# Mutations in a minibinder against a DUF2948 domain-containing protein

A tyrosine on one of the target's strands marks this binding site, forming a largely hydrophobic patch with nearby methionine, phenylalanine, valine and leucine side chains. The target is a DUF2948 domain-containing protein from Alphaproteobacteria, and the binder is a 66-residue minibinder. Nothing here is measured: every structure and every effect on binding is a computed prediction.

Target sequence: MAKMADPLRLKVSSDEDLQVLSALLQDAIIPGEDMVYARADQRFILVANRFCWDQPTEDGLVSESGEPVFQRQLCGVQFLGVSRVQTSGLPADRKAALLNLLAITTVDGGIELAFSGAATLRLTTDDIDVIAEDIGLSQPTIFHPSHSLDDKA

Starting binder sequence: NDDSFQFRELPLPSSLKNEKDVKKAMEEFSKQLEEAMKKGGGSESEERLLMIQLIVLMMMLRELQQ

The predicted pose of the binder on its target:
Amino acid sequence: MAKMADPLRLKVSSDEDLQVLSALLQDAIIPGEDMVYARADQRFILVANRFCWDQPTEDGLVSESGEPVFQRQLCGVQFLGVSRVQTSGLPADRKAALLNLLAITTVDGGIELAFSGAATLRLTTDDIDVIAEDIGLSQPTIFHPSHSLDDKA
Amino acid sequence: NDDSFQFRELPLPSSLKNEKDVKKAMEEFSKQLEEAMKKGGGSESEERLLMIQLIVLMMMLRELQQ
Repeated sequence: MAKMADPLRLKVSSDEDLQVLSALLQDAIIPGEDMVYARADQRFILVANRFCWDQPTEDGLVSESGEPVFQRQLCGVQFLGVSRVQTSGLPADRKAALLNLLAITTVDGGIELAFSGAATLRLTTDDIDVIAEDIGLSQPTIFHPSHSLDDKA
Repeated sequence: NDDSFQFRELPLPSSLKNEKDVKKAMEEFSKQLEEAMKKGGGSESEERLLMIQLIVLMMMLRELQQ
């Protein structure tokens, strides 16, 4: 029996919930084309290709070189009540943007997403109201983010 | 210090307040995605938009079913 972790389904309504979400999405890959601002609905949506930190690697596939095969999972994330979105350090062309998410934090007046390369996205909100949900089947990958593998206890 | 990034718009039907409307929209977008894939020359950007629309609708449906 394959031991797959339960799909992520998280409703985030507090700073503590946001910290949990931030950890689960650490090193997720977010294409610029998969970020959408539905301004009239005050909804900011992204689709992240998250690394499945919560999935076992021992029972999974191994590569020809004997290295463990890890899983990646598409995850839809909706930020609600977003009245404004501001960016810094992102490429102007969204087709060229491929962002590596480092952290999601509460800031004055909203939520900030920090990406590698000192890029940021700031969402203006009055409250924390976020929905995150895994979508479809996870996909195997042999790539493992080095920052997140540096687990020294 | 250049904030010129342009987000994709997400066109959705004007009323998505109940399961019937959301399911109807999902069926329509699924049909459009299937047709775009069958034509083989469809824009990758169009297919991605349809996928995002379906993802959002699926999440809305699950919210309504609670």

The starting binder uses two elements. In its N-terminal loop, Phe7 rests against that tyrosine, target Tyr37, flanked by binder Phe5 and Arg8. Its helix 2 presents Ile52, Ile55, Val56, Met58 and Met59, with salt bridges from Arg48, Arg62 and Glu63. Each candidate is made from, and compared with, the best design so far, called the template.

## D2P

Following D2P, the binder is predicted to bind about as strongly as before. Asp2, in the N-terminal loop, only grazes target Gly89 and Leu90. Pro2 makes a backbone hydrogen bond to target Thr87, without evident benefit. The starting design remains the template.

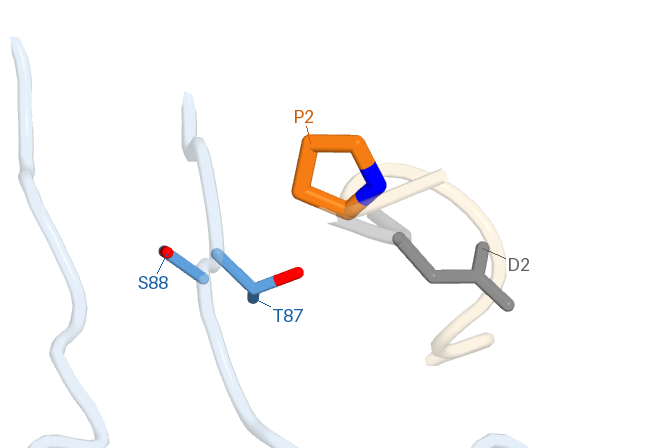
D2P near target Thr87 and Ser88, with the old side chain gray, the new one orange and target residues blue. Only one of the repeated predictions is pictured each time, with dashes for its possible hydrogen bonds; a bond that most other predictions lack is treated as absent in the text.

## D3S, F7Q and M60I

D3S, F7Q and M60I together are predicted to be affinity-reducing. Binder Asp3 and Met60 have marginal contacts, whereas Phe7 lies against target Met35, Tyr37, Phe44, Val85, Thr87 and Leu121. A polar glutamine in this patch is the likeliest cause, although the candidate has no reliable bound model to confirm it. The template stands.

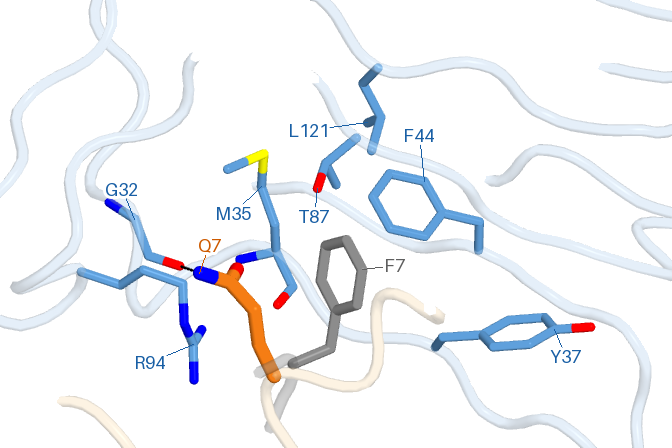
F7Q beside target Met35, Tyr37, Phe44, Thr87 and Leu121.

## D3N and R62H

The D3N and R62H candidate shows a predicted affinity gain. Asp3 only brushes target Thr87, while Asn3 hydrogen-bonds to its backbone. On helix 2, Arg62 forms a salt bridge with target Glu133 but sits near the like charge of target Arg9. His62 keeps a hydrogen bond to Glu133 and, being mostly neutral, plausibly eases the repulsion. Either mutation may be responsible, and both enter the template.

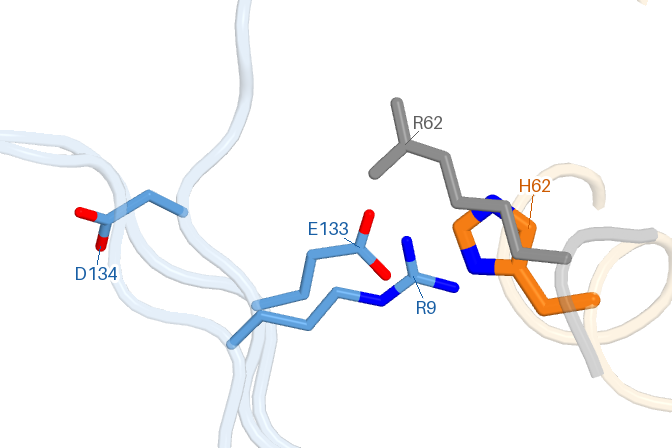
R62H with target Arg9, Glu133 and Asp134.

## D2E, N3D, R8K and H62R

Following D2E, N3D, R8K and H62R, the binder is expected to bind more weakly. In the template, Asp2 and Asn3 hydrogen-bond to target Thr87, Arg8 forms a salt bridge with target Glu33, and His62 bonds to target Glu133. The candidate cannot be placed with confidence. It reverses both mutations just adopted, so the loss need not come from Lys8 or Glu2. None is kept.

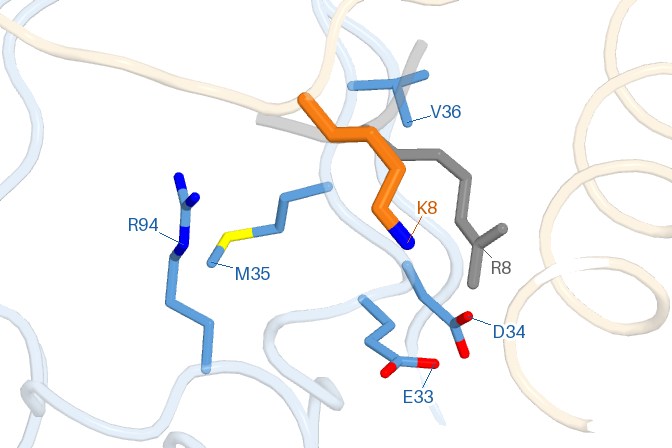
R8K near target Glu33, Met35 and Arg94.

## D2P with Asn3 and His62 present

On this template, D2P is computed to be roughly affinity-neutral. Asp2 shares a backbone hydrogen bond with target Thr87, whereas Pro2 merely skims target Ala92. That bond therefore appears dispensable. The template keeps Asp2.

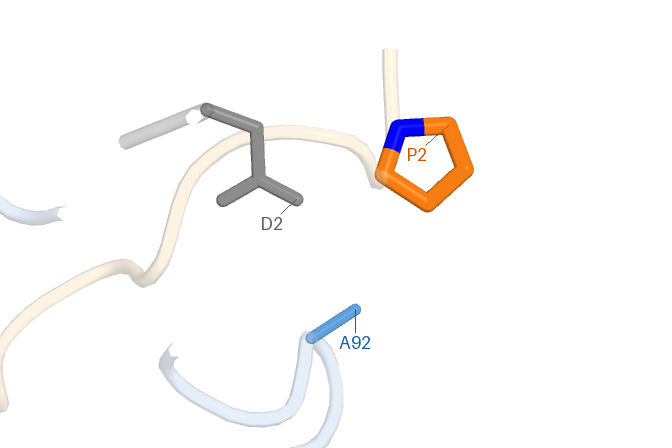
D2P near target Ala92, with the old binder laid onto the new pose.

## M51T and I52Y

The M51T and I52Y candidate shows a predicted affinity loss. On helix 2, Met51 contacts target Leu137 and Ile52 contacts target Asp34. The new contacts are uncertain, but threonine is shorter and less suited to a helix, and tyrosine may be too bulky here. Both are discarded.

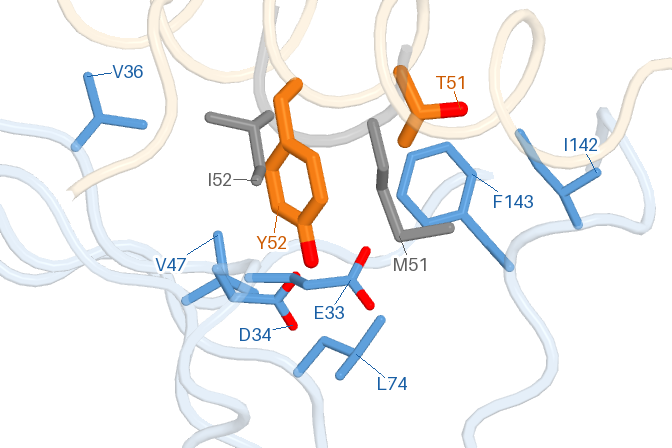
I52Y and M51T with target Glu33, Asp34, Val36 and Val47.

## S4W, L10V and H62Q

Following S4W, L10V and H62Q, predicted binding is far weaker. Ser4 lightly touches target Thr87, Leu90 and Ala92, Leu10 leans on target Val36, and His62 bonds to target Glu133. No dependable complex emerges. Tryptophan could crowd the loop, valine could fall short of its partner, or glutamine could substitute poorly for histidine. The template is unchanged.

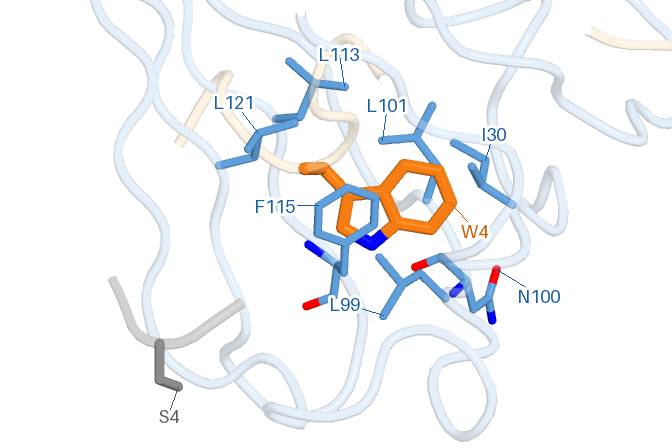
S4W with target Ile30, Leu101, Phe115 and Leu121, the candidate laid onto the earlier design's pose.

## F5G

F5G is predicted to be affinity-enhancing. Phe5 lies against target Gly32, Met35, Thr87, Leu90 and Arg94, while Gly5 retains only faint contact with Thr87 and Arg94. Elsewhere, binder Leu10 gains a backbone hydrogen bond with target Tyr37 and contact with target Ala38. Binder Arg8 leaves the like-charged target Arg94, and binder Asp2 loses its bond to Thr87.

A small, flexible residue apparently lets the loop settle along the Tyr37 strand, which seems to outweigh the lost aromatic packing. Gly5 joins the template.

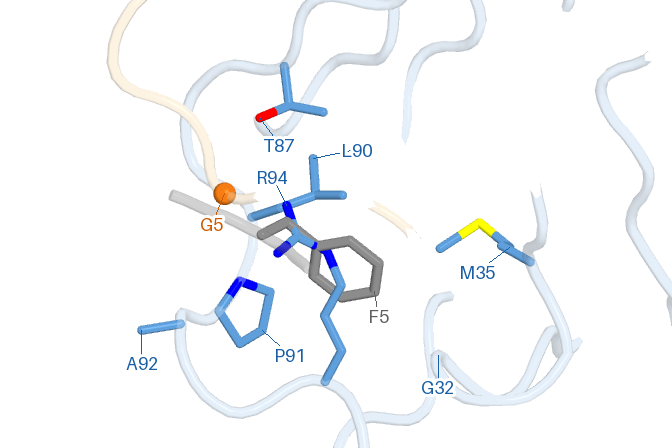
F5G beside target Gly32, Met35, Thr87, Leu90 and Arg94.

## F7L and E44A

The F7L and E44A candidate gives a loss in predicted affinity. Leu7 keeps the contacts of Phe7 with target Met35, Phe44 and Val85 but loses Thr87, Arg94 and Leu121. Binder Arg8 again approaches target Arg94, and new bonds from binder Asp2 to target Arg39 and binder Gln6 to Arg94 do not make up the difference. Binder position 44 has no steady contact in either form, so poorer filling of the patch is the likelier explanation. Neither mutation is retained.

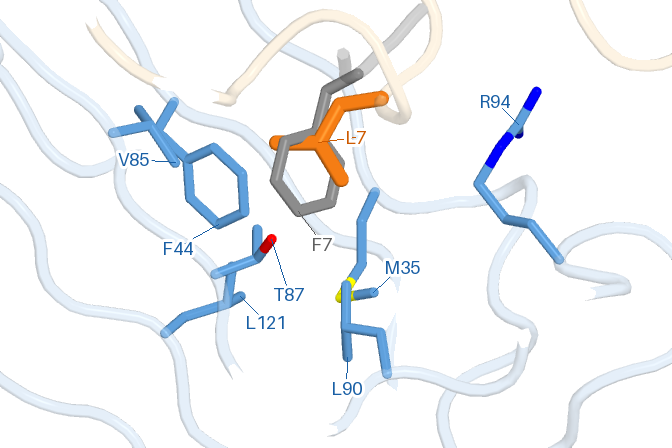
F7L among target Met35, Phe44, Val85 and Leu121.

## S4A, S43G and H62R

Following S4A, S43G and H62R, the binder is modelled as binding much more weakly. Ser4 is peripheral and Ser43 has no stable target contact, but His62 now packs against and hydrogen-bonds to both target Arg9 and Glu133. Arginine there would probably repel Arg9, though the candidate's placement is too uncertain to show it. The template stays.

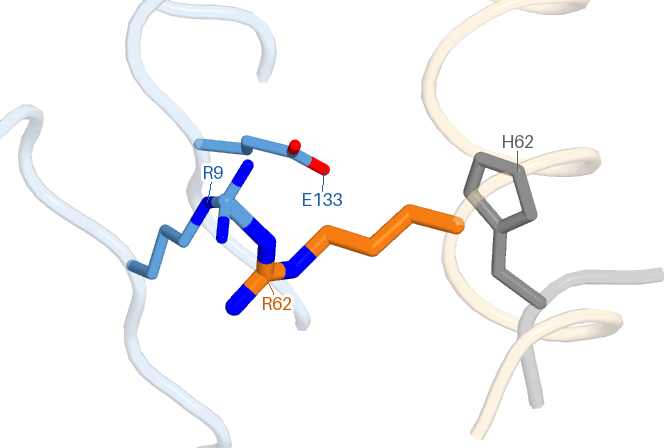
H62R with target Arg9 and Glu133.

## D2P, R8P and M60R

D2P, R8P and M60R are predicted to be strongly affinity-reducing. Asp2 hardly meets target Arg84, Arg8 pairs its backbone with target Tyr37, and Met60 rests on target Arg43. With no trustworthy bound structure, two explanations remain open: Pro8 may distort the backbone pairing, and Arg60 may repel Arg43. The candidate is dropped.

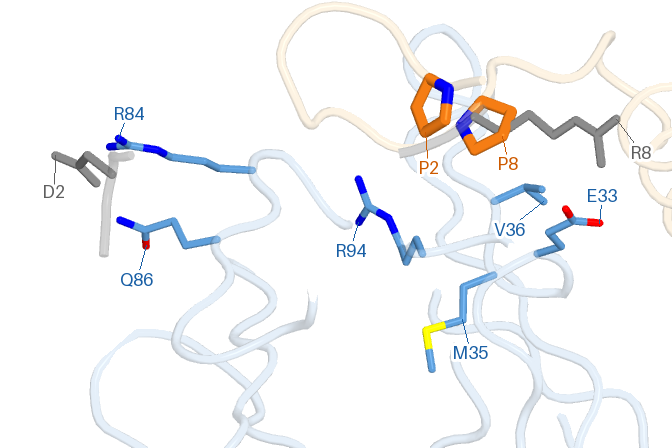
R8P and D2P with target Glu33, Val36, Arg84 and Gln86.

## G5A and Q6G

The G5A and Q6G candidate is near parity in predicted affinity. Unlike the loosely engaged Gly5, Ala5 contacts target Val85 and makes a backbone hydrogen bond to target Arg94. Position 6 grazes Arg94 before and after. Binder Phe7 also gains target Leu90, and binder Val56 gains target Gln78. These added contacts bring no clear advantage, and the template is unchanged.

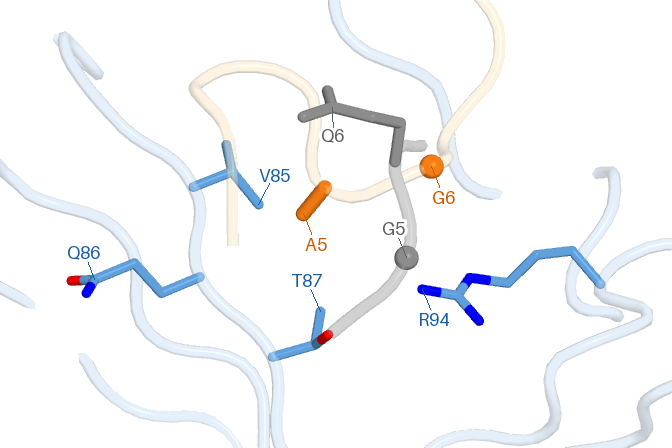
G5A and Q6G near target Val85, Thr87 and Arg94, with the old binder laid onto the new pose.

## N1T, E9W, H62Y and Q66D

Following N1T, E9W, H62Y and Q66D, expected binding is far weaker. The terminal Asn1 and Gln66 have little or no target contact. Glu9, however, bonds to the backbone of target Arg39, and His62 to target Arg9 and Glu133. Large aromatics may fit these polar sites badly, but the new contacts cannot be resolved. None is adopted.

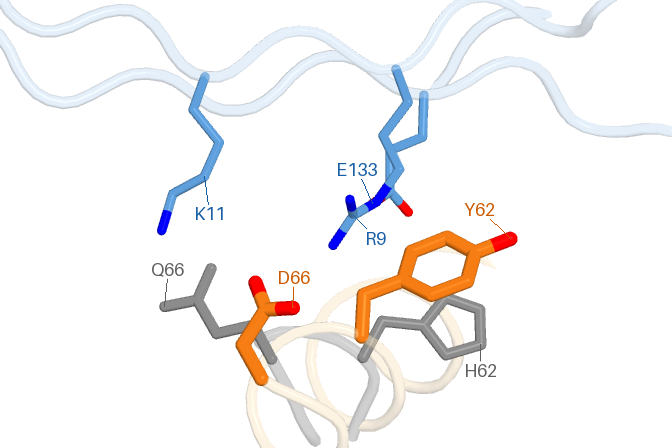
H62Y and Q66D with target Arg9, Lys11 and Glu133.

## R8P

R8P alone is computed to be affinity-reducing. Pro8 keeps a backbone hydrogen bond with target Tyr37 and adds contact with target Val36, but binder Leu10 loses its own backbone bond to Tyr37. Proline's constrained backbone probably hinders the loop from following the target strand. The template retains Arg8.

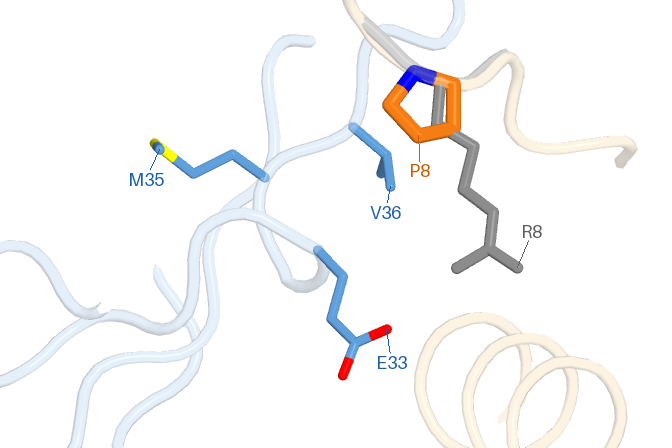
R8P beside target Glu33, Met35 and Val36.

## D2S and H62R

The D2S and H62R candidate shows a large predicted affinity loss. Asp2 only skims target Arg84, whereas His62 engages target Arg9 and Glu133. No reliable pose is obtained, but position 2 has tolerated proline, so suspicion falls mainly on the positive charge introduced beside Arg9. Both mutations are rejected.

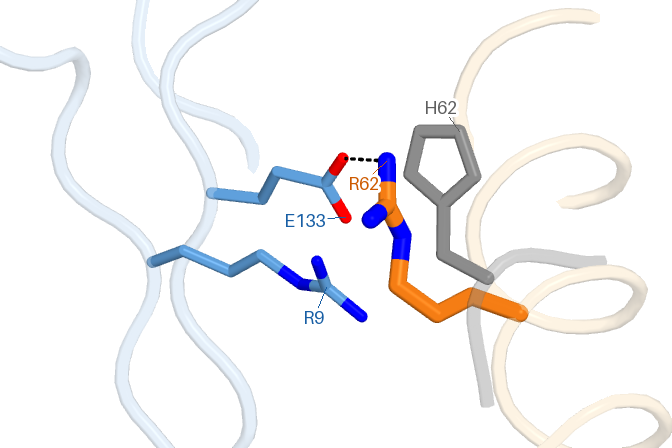
H62R near target Arg9 and Glu133.

## D2P, F7I, K17D and M51R

Following D2P, F7I, K17D and M51R, the binder is predicted to bind more strongly. Ile7 keeps target Met35, Phe44, Thr87 and Leu121, and trades Val85 and Arg94 for Val36 and Tyr37. Its β-branched side chain favors an extended backbone, which may explain the contrast with leucine. Binder Gln6 gains a backbone hydrogen bond to target Arg94, and binder Glu9 a salt bridge with target Arg39.

Pro2, Asp17 and Arg51 make no lasting target contact. Ile7 is thus a plausible contributor, but its effect is not isolated. All four mutations enter the template.

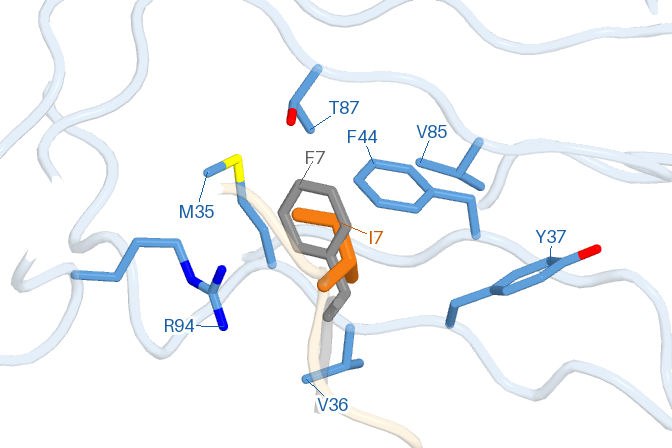
F7I among target Met35, Val36, Tyr37, Phe44 and Thr87.

## Q6G, S15D and K23E

Q6G, S15D and K23E are jointly predicted to be affinity-enhancing. Gly6 preserves the backbone bond of Gln6 to target Arg94. Binder Asn1 now reaches target Arg39, and binder Asn3 lies against target Arg84 and pairs its backbone with target Val85. Binder Ile7 loses target Leu121, and binder Glu9 loses its salt bridge.

Glycine may help the N-terminus turn toward the Val85 strand, although Q6G gives no predicted gain alongside G5A on the earlier template. Loop position 15 and position 23 in helix 1 stay off the interface, so contacts cannot explain any effect of their added negative charge. All three are carried forward.

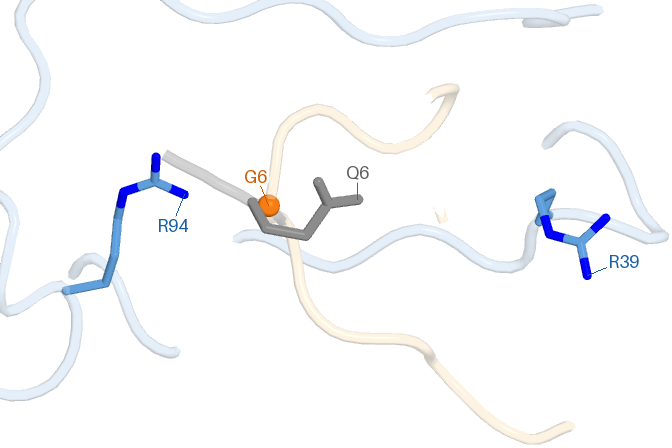
Q6G with target Arg39 and Arg94.

## G5F, I7F and H62R

The G5F, I7F and H62R candidate gives a large loss in predicted affinity. Phe5 contacts target Thr87, Leu90 and Arg94, but the backbone bonds from binder Gly5 and Asn3 to target Val85 disappear, along with the N-terminal contacts to target Arg39 and Arg84. Phe7 exchanges target Val36 and Tyr37 for Val85 and Leu121. Arg62 regains its salt bridge with target Glu133 while pressing against the like-charged target Arg9. Lost backbone pairing and repulsion may both contribute. The template stands.

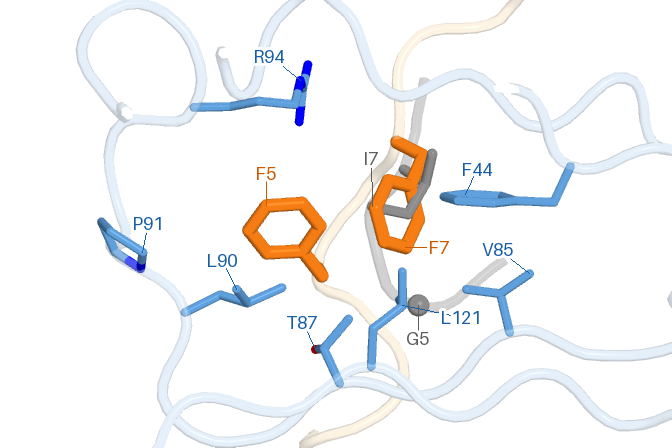
I7F and G5F with target Phe44, Val85, Thr87, Leu90 and Arg94.

## R8Y and H62N

Following R8Y and H62N, computed binding is far weaker. Tyr8 keeps the backbone bond with target Tyr37 but lacks the hydrogen bond of Arg8 to the target Glu33 backbone and its packing against Glu33 and Val36. Binder Glu9 also loses its bond to target Arg39. Asn62 preserves the contacts with target Glu133 and adds a backbone bond to target Arg9. The contacts point more toward position 8, though the two effects are not separated. Neither mutation is kept.

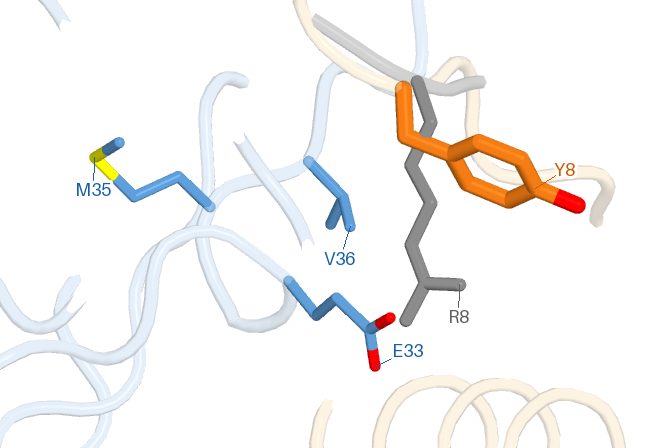
R8Y beside target Glu33, Met35 and Val36.

## The resulting design and what the target favors

The best design is the template produced by Q6G, S15D and K23E. It also carries D2P, D3N, F5G, F7I, K17D, M51R and R62H. It is predicted to bind far more strongly than the starting binder, and its interface is modelled with confidence.

Final binder sequence: NPNSGGIRELPLPSDLDNEKDVEKAMEEFSKQLEEAMKKGGGSESEERLLRIQLIVLMMMLHELQQ

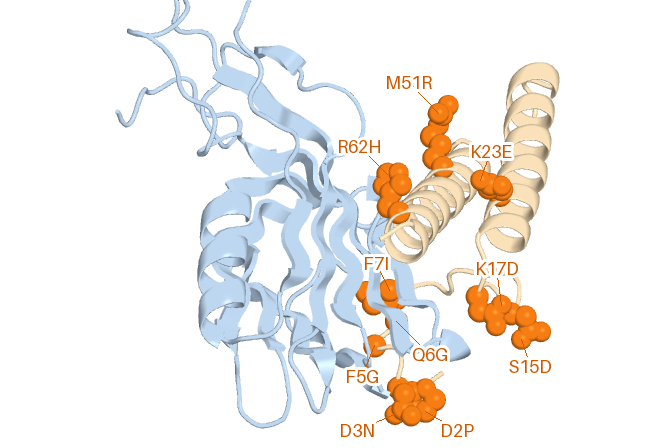
The final complex, with the target pale blue, the binder pale orange and side chains that differ from the start as orange spheres.

The predictions favor an N-terminal loop that pairs its backbone with the target's strands: binder positions 3 and 5 with target Val85, and positions 8 and 10 with target Tyr37. Position 5 does best with a small residue, and F5G is the only predicted gain traced to a single mutation. Position 7 calls for a hydrophobic side chain shaped to the patch around target Met35, Tyr37 and Phe44, with isoleucine or phenylalanine apparently preferable to leucine or glutamine. Arginine suits position 8, where it reaches target Glu33.

On helix 2, the favored design retains Arg48 against target Glu33 and Asp34. It also keeps a hydrophobic face of Ile52, Ile55, Val56, Met58 and Met59 over target Val36, Ile45, Val47, Ile131 and Ile135, although most of these binder positions are untested. Position 62 appears to prefer histidine, which can hydrogen-bond to target Glu133 without bringing a full positive charge to target Arg9.

The predictions argue against phenylalanine at binder position 5 and proline at position 8. On evidence from combined mutations only, they also disfavor tyrosine at position 8, a polar residue at position 7 and arginine at position 62.